The target was a C-type lysozyme inhibitor domain-containing protein from Halomonadaceae. Its site comprised largely nonpolar strands with accessible backbone groups, bordered by loops.

Target sequence: MPSVFFTGGAEQLVSWRCTPAQDLISSHDGELRLWSTHGAYQLESAVVASGARYVKDDLSFWNKGDEAQVESENGRLDCQKDMTRQALTREDRPGVMFHGRGNEPGWVVNLAHDAPVLTLLLDYGNRELTLPYRVVAMDNQQGRVVLESGRADQPFRLSLEARACFDSMSGAPYPVRVTLDIDEQRYQGCGQGIAP

Starting binder, a 79-residue helical minibinder: GEEEAKLLAKIIRELREEFIEEYKEQLTEDDIALFRRFAEAYIKIFAEDEDFDLEEKVNSGILRFAMVIGYLLAGNANQ

Predicted starting complex, target first:
Amino acid sequence: MPSVFFTGGAEQLVSWRCTPAQDLISSHDGELRLWSTHGAYQLESAVVASGARYVKDDLSFWNKGDEAQVESENGRLDCQKDMTRQALTREDRPGVMFHGRGNEPGWVVNLAHDAPVLTLLLDYGNRELTLPYRVVAMDNQQGRVVLESGRADQPFRLSLEARACFDSMSGAPYPVRVTLDIDEQRYQGCGQGIAP
Amino acid sequence: GEEEAKLLAKIIRELREEFIEEYKEQLTEDDIALFRRFAEAYIKIFAEDEDFDLEEKVNSGILRFAMVIGYLLAGNANQ
């Protein structure tokens, strides 16, 4: 599972509203992880006179209190802290290596940590499935995983992408966009890897 | 059939040990035990499956092992 599906030891994810319009998500535990609508990045701490600064190549994130500046060769973002969410732990979801969820309709996916099986709770809990899966694509650098059903009689496709994801009801930040296609229905949501 | 199931199990167990050897200095004994449980669960689910051929099962098995290794390594980052 791509490392950017996890918070890297951080206890919280923080969302940022930025100008010009682009929302970001960060997590911090020594190093900074940053998610945008375009991808995920890992930045290292840099020496700075005030606040905290993190750098990877031409990308920098400079945080002072509830404000941050993001700079790259493509321009500058001025960001204001918006929301925090407590990262999911193994105690919150025992035996789960990945948790995904969405709204309208409400749904949940959990990937088991010790078997190639996932559970789906669909349509506000009215439909529950336990299915084996095949991994059909995995890109650790881009943070992308595609799963398909391990049962020919119940096809599905689950796409996990490391990009900024904001819960459609609460706005809560998540590091992974989750899309499920099953029975000609599409379920969309957000998710997080849950470290052992 | 049964011959393909035995061949899949042999291949998957060999791949399991190759992944363990590659990552053993980054994994705890508990991590390795979990990875072995995952590999046996994979074999139980897919060895006698007739819907997918041997090559598909092996290729997906490699990707699943890589996925589970990434999960286990995330536990080290939580220090």
């Amino acid at each position: 599972m791509p490392s950017v599906f996890f918070t890297g030891g951080a206890e919280q994810l923080v969302s940022w509203r930025c100008t010009p319009a682009q929302d970001l998500i960060s997590s911090h535990d020594g190093e900074l992880r940053l998610w945008s609508t375009h991808g995920a990045y890992q930045l290292e701490s840099a020496v700075v006179a005030s606040g905290a600064r993190y750098v990877k190549d031409d990308l920098s994130f400079w945080n002072k209190g509830d404000e941050a500046q993001v700079e790259s060769e493509n321009g500058r973002l001025d960001c204001q802290k918006d929301m925090t969410r407590q990262a999911l732990t193994r105690e919150d979801r025992p035996g789960v290596m990945f948790h995904g969820r969405g709204n309208e309709p409400g749904w949940v996916v959990n990937l088991a940590h010790d078997a190639p099986v996932l559970t789906l709770l669909l349509d506000y809990g009215n439909r529950e499935l336990t299915l084996p899966y095949r991994v059909v694509a995995m890109d650790n650098q881009q943070g992308r995983v595609v799963l398909e059903s391990g049962r020919a009689d119940q096809p599905f496709r689950l796409s996990l992408e490391a990009r900024a994801c904001f819960d459609s009801m609460s706005g809560a930040p998540y590091p992974v966009r989750v899309t499920l296609d099953i029975d000609e229905q599409r379920y969309q949501g957000c998710g997080q890897g849950i470290a052992p | 059939g049964e011959e393909e199931a035995k061949l899949l199990a042999k291949i998957i167990r060999e791949l399991r040990e190759e992944f363990i050897e590659e990552y053993k200095e980054q994994l705890t004994e508990d991590d390795i035990a979990l990875f072995r449980r995952f590999a046996e669960a994979y074999i139980k689910i897919f060895a006698e499956d007739e819907d997918f051929d041997l090559e598909e099962k092996v290729n997906s098995g490699i990707l699943r092992f890589a996925m589970v290794i990434g999960y286990l390594l995330a536990g080290n980052a939580n220090q």

All structures and binding effects described here were computed, not measured. Each mutant was made from the current lead, the best binder up to that point, and compared with it. Mutations were carried forward only where stated.

## Mutant 1

Binder Arg64 to Lys was paired with Tyr71 to Arg, both in helix 3. Arg64 had hydrogen-bonded to the target's Tyr133 backbone, while Tyr71 had bonded to target His113 amid Phe6, Met97, Ala195 and Pro196. The pair pushed predicted binding sharply downward. No reliable complex emerged. Placing a charge in the tyrosine's mostly nonpolar pocket was a plausible cause, though not tested alone.

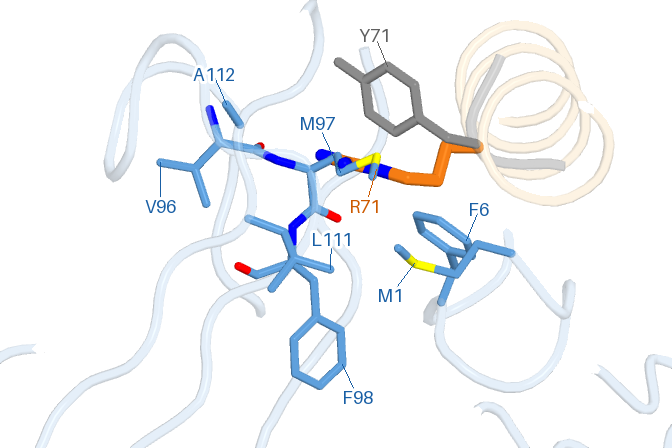
Tyr71 to Arg overlaid on the earlier pose, with the old side chain gray, the new one orange and target residues, including Phe6 and Met97, blue. Each close-up shows one of several predicted models, with close polar atoms joined by dashes; the text counts only contacts that most of the models share.

## Mutant 2

Ala77 to Thr altered a binder loop residue that had only grazed target Gly8. The mutation was expected to weaken the complex greatly. The binder could not be placed with confidence, and alanine's slight contact did not explain why.

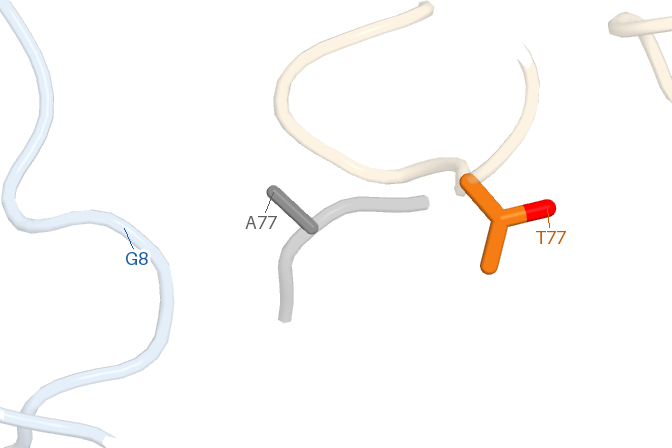
Ala77 to Thr overlaid on the earlier pose, beside target Gly8.

## Mutant 3

Phe38 to His and Tyr42 to Ile changed helix 2, where Phe38 had covered target Asp114, Ala115 and Pro116, and Tyr42 had rested on the same proline. This mutant was predicted to bind far more tightly and became the current lead. His38 lay against target Asp114, Ile42 kept the proline contact, and binder Arg64 gained hydrogen bonds to target Ala115 and Tyr133. Smaller side chains may have suited this target loop better, but neither mutation could be credited alone.

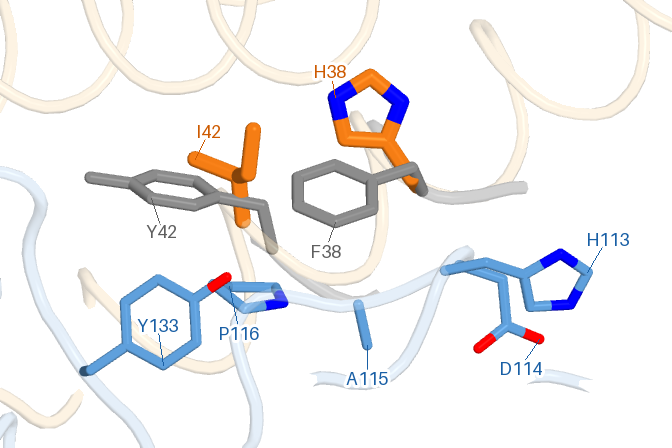
Phe38 to His and Tyr42 to Ile, with target Asp114, Ala115 and Pro116.

## Mutant 4

Arg64 to Lys was made alone. The arginine had touched target Pro116 and Val135 and hydrogen-bonded to Tyr133 and the Ala115 backbone. Here the mutation lowered predicted binding. Lysine retained the packing but made neither bond, suggesting that a long, charged side chain was costly in this spot without polar partners.

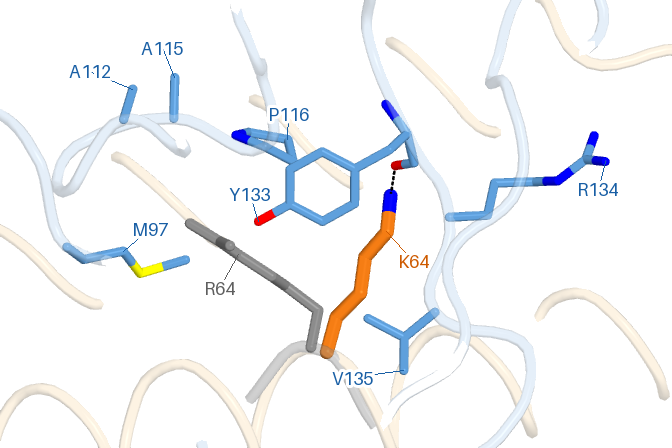
Arg64 to Lys, with target Ala115, Pro116, Tyr133 and Val135.

## Mutant 5

Leu34 to Ile in helix 2 accompanied Leu63 to Phe in helix 3. Leu34 had contacted target His113, and Leu63 had lain along target Val135, Val136 and Ala137. Together they drove modelled binding steeply downward. Ile34 scarcely reached the target, and Phe63 lost the Ala137 contact. Both remained nonpolar, so shape was the likelier problem.

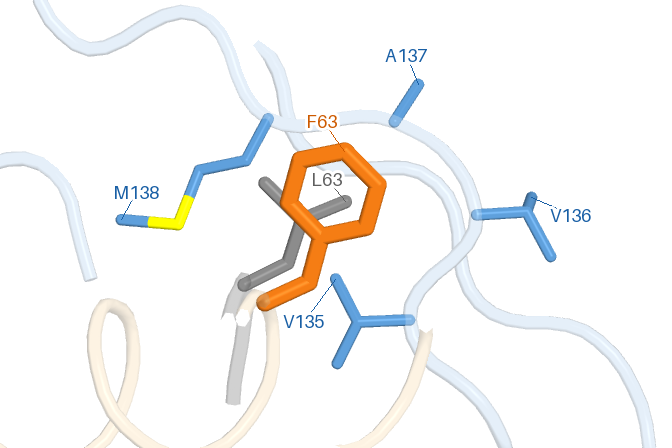
Leu63 to Phe, with target Val135 through Met138.

## Mutant 6

Asp51 to Lys reversed a binder loop charge at the fringe of target Arg134 and Ala152. The mutation was expected to weaken the complex. Lys51 stayed in marginal contact with the arginine, so repulsion between like charges may have replaced a mild attraction.

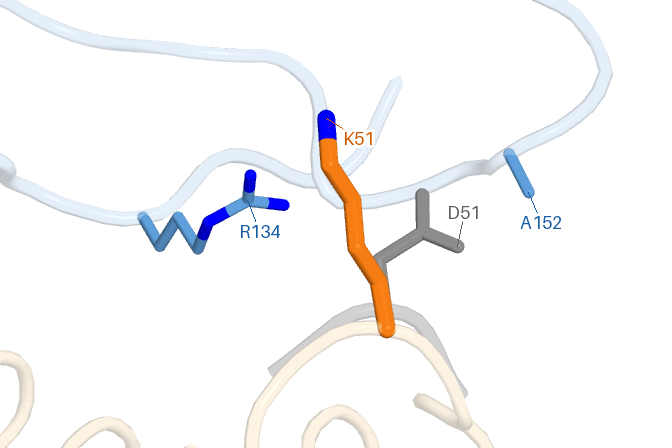
Asp51 to Lys, with target Arg134 and Ala152.

## Mutant 7

Ser60 to Ala changed a helix 3 residue that had hydrogen-bonded to the backbone of target Val135. The mutant was predicted to bind more loosely. Alanine only brushed target Arg134 and Val135, suggesting that the serine hydroxyl had helped tie the helix to the strand.

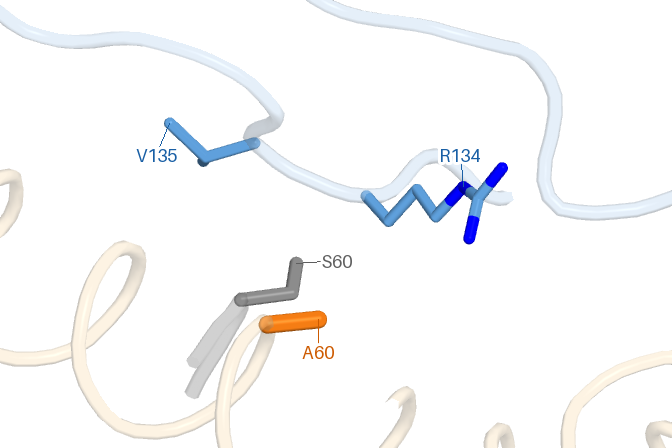
Ser60 to Ala, with target Arg134 and Val135.

## Mutant 8

His38 to Asn replaced the ring resting on target Asp114 with a smaller amide. Here computed binding fell greatly. No dependable pose was obtained, but the result suggested that polarity alone could not substitute for histidine's shape.

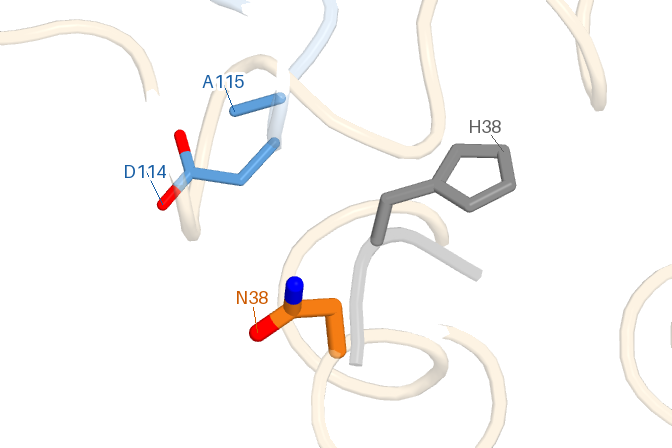
His38 to Asn overlaid on the earlier pose, with target Asp114 and Ala115.

## Mutant 9

Ser60 to Met and Ala66 to Ile enlarged two helix 3 residues. The serine had bonded to the target's Val135 backbone, and the alanine had touched target Met138. The pair pushed predicted binding far downward. Met60 leaned on target Arg134 without the hydrogen bond, while Ile66 still met Met138. The missing bond probably contributed, as in mutant 7, and added bulk may have compounded the loss.

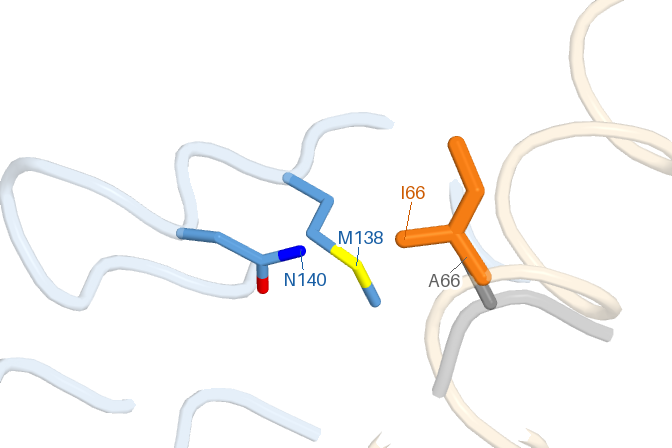
Ala66 to Ile, with target Met138 and Asn140.

## Mutant 10

His38 to Lys was combined with Gly70 to Val. His38 had contacted target Asp114, and Gly70, in helix 3, had skimmed target Met1 and Phe6. A much weaker complex was expected. Its geometry could not be modelled reliably; loss of the ring, crowding by valine or both could have been responsible.

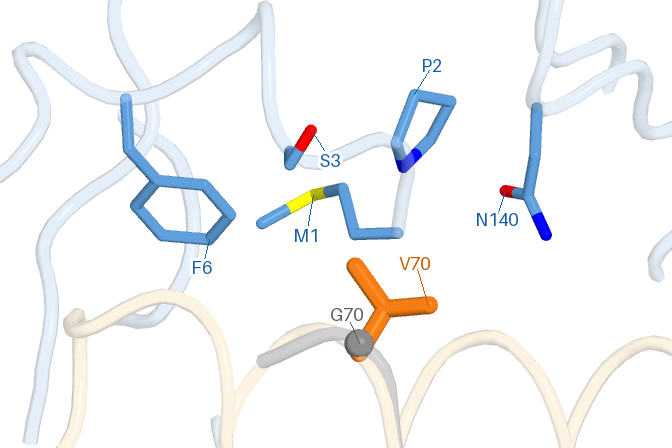
Gly70 to Val overlaid on the earlier pose, with target Met1, Ser3 and Phe6.

## Mutant 11

Leu63 to Phe was made alone, at the contact with target Val135, Val136 and Ala137. The mutant was predicted to hold the target more loosely, though the loss was smaller than in mutant 5. Phenylalanine reached target Met138 instead of Ala137, and its rigid ring probably followed the strand less well than leucine.

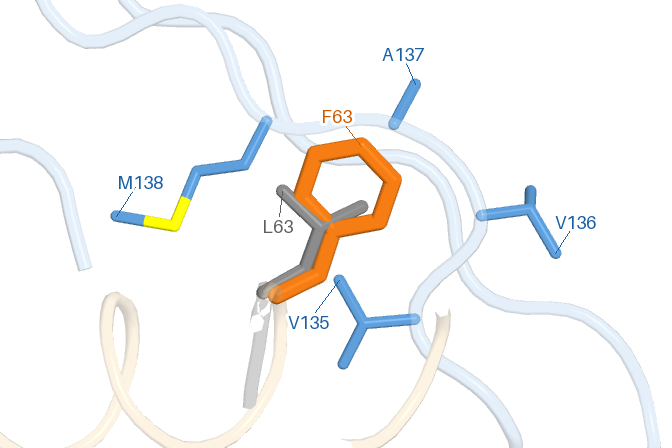
Leu63 to Phe, beside target Val135, Val136, Ala137 and Met138.

## Mutant 12

Asp49 to Trp and Phe52 to Glu altered the binder loop facing target Arg134, with which Asp49 had formed a salt bridge and Phe52 a packing contact. The mutations sent modelled binding sharply downward. Glu52 took over the salt bridge and Trp49 lay against target Arg134 and Gly150, while binder Leu34 lost contact with target His113. Similar interactions with the arginine thus survived, leaving the size of the drop unexplained.

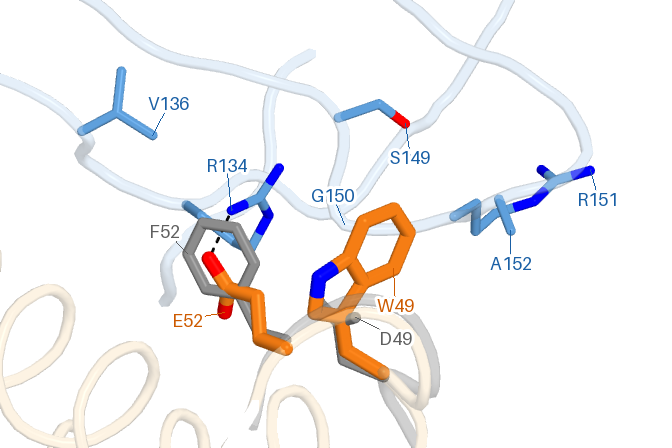
Asp49 to Trp and Phe52 to Glu, with target Arg134 and Gly150.

## Mutant 13

Gly70 to Tyr introduced a large ring where glycine had lightly touched target Met1 and Phe6. It was expected to weaken the complex substantially. The tyrosine contacted target Met138 and Asn140 instead. Despite this added packing, its bulk may have hindered the close approach of helix 3.

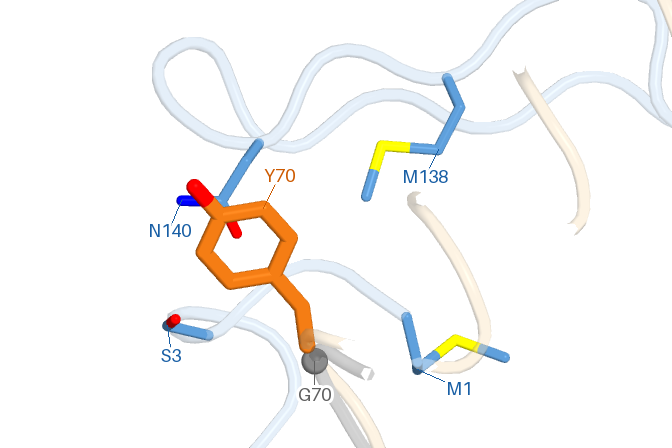
Gly70 to Tyr, with target Met1, Met138 and Asn140.

## Mutant 14

Arg64 to Ser shortened the side chain that had bonded to target Ala115 and Tyr133 and touched Pro116 and Val135. The mutant was predicted to bind more tightly and became the current lead. Ser64 made only faint contact with target Val135, but binder His38 now hydrogen-bonded to the backbones of target His113 and Ala115. Removing the long, charged side chain, which lysine had preserved, may have let histidine settle against the loop.

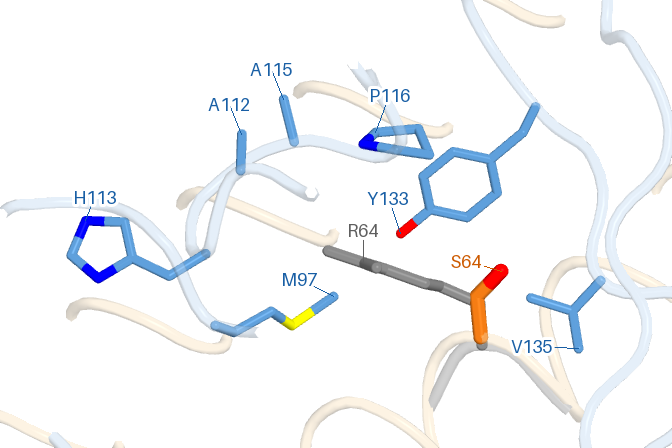
Arg64 to Ser, with target His113, Ala115, Tyr133 and Val135.

## Mutant 15

His38 to Tyr was paired with Met67 to Lys in helix 3. His38 had bonded to the target loop's backbone, and Met67 had nestled among target Met1, Tyr133, Val135, Met138 and Leu147. Here the mutations greatly lowered predicted binding. No trustworthy pose resulted. Tyrosine probably could not reproduce histidine's bonds, and lysine would have brought charge into a nonpolar patch, but their effects were not separated.

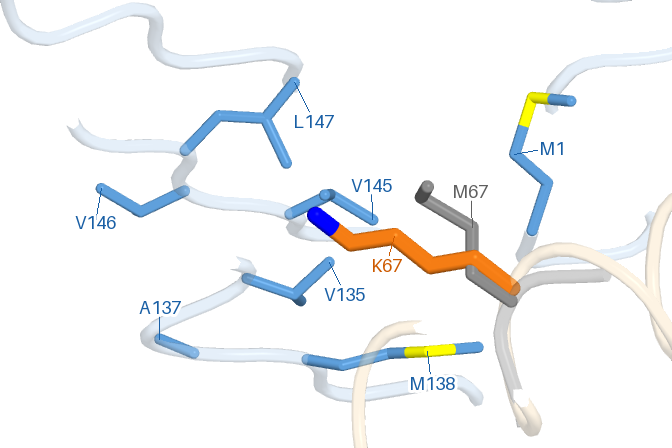
Met67 to Lys overlaid on the earlier pose, with target Met1, Val135, Met138 and Leu147.

## Mutant 16

Ala41 to Leu and Ile42 to Glu changed helix 2 residues that had touched target Ala115 and Pro116, respectively. Predicted binding barely moved, and the current lead was retained. Both contacts persisted, although binder His38 lost its bond to target His113 and binder Tyr71 its contact with target Met1. The two positions appeared tolerant, unless opposing effects cancelled.

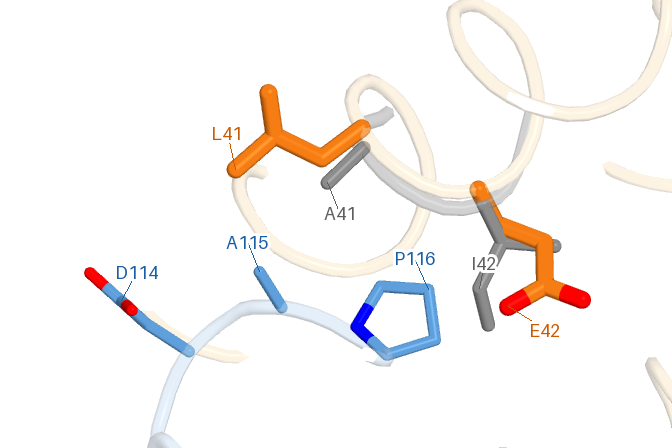
Ala41 to Leu and Ile42 to Glu, with target Ala115 and Pro116.

## Mutant 17

Arg37 to Gly in helix 2 accompanied Met67 to Val. Arg37 had grazed target Asp114, while Met67 had filled the nonpolar patch and shared a backbone hydrogen bond with target Met1. The pair was expected to leave the complex about as stable, and was not carried forward. Val67 kept that bond and touched target Met1, Val135 and Met138, but not Tyr133 or Leu147; Gly37 remained peripheral. A smaller nonpolar residue apparently sufficed at position 67.

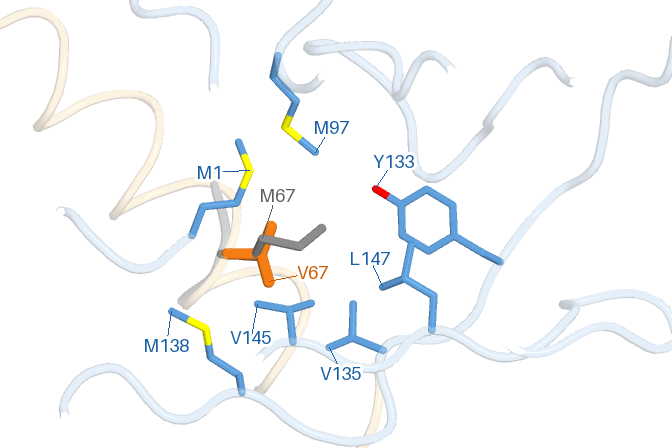
Met67 to Val, with target Met1, Tyr133, Val135, Met138 and Leu147.

## Overall result

The best design was mutant 14, which carried Phe38 to His, Tyr42 to Ile and Arg64 to Ser and was predicted to bind far better than the start, with a confidently modelled interface.

Final sequence: GEEEAKLLAKIIRELREEFIEEYKEQLTEDDIALFRRHAEAIIKIFAEDEDFDLEEKVNSGILSFAMVIGYLLAGNANQ

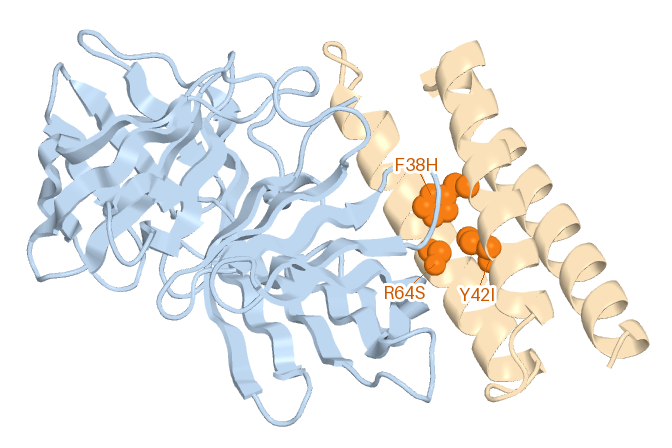
The final complex, with the target pale blue, the binder pale orange and side chains differing from the start as orange spheres.

Against the target's His113 to Pro116 loop, the predictions favored histidine at binder position 38, with a small serine at 64. Along the target's strands, they favored the binder's Ser60 for a hydrogen bond to the backbone, leucine at 63 and a nonpolar residue at 67. Binder Tyr71 occupied the pocket around target Phe6 and Met97, and the acidic binder loop bearing Phe52 suited target Arg134. Binder positions 37, 41 and 42 appeared more permissive.

The predictions disfavored lysine at binder positions 51 and 64, asparagine at 38, loss of the hydroxyl at 60, phenylalanine at 63, bulk at 70 and threonine at 77. Positive charge at 67 or 71 also appeared best avoided, although that evidence came only from paired mutations.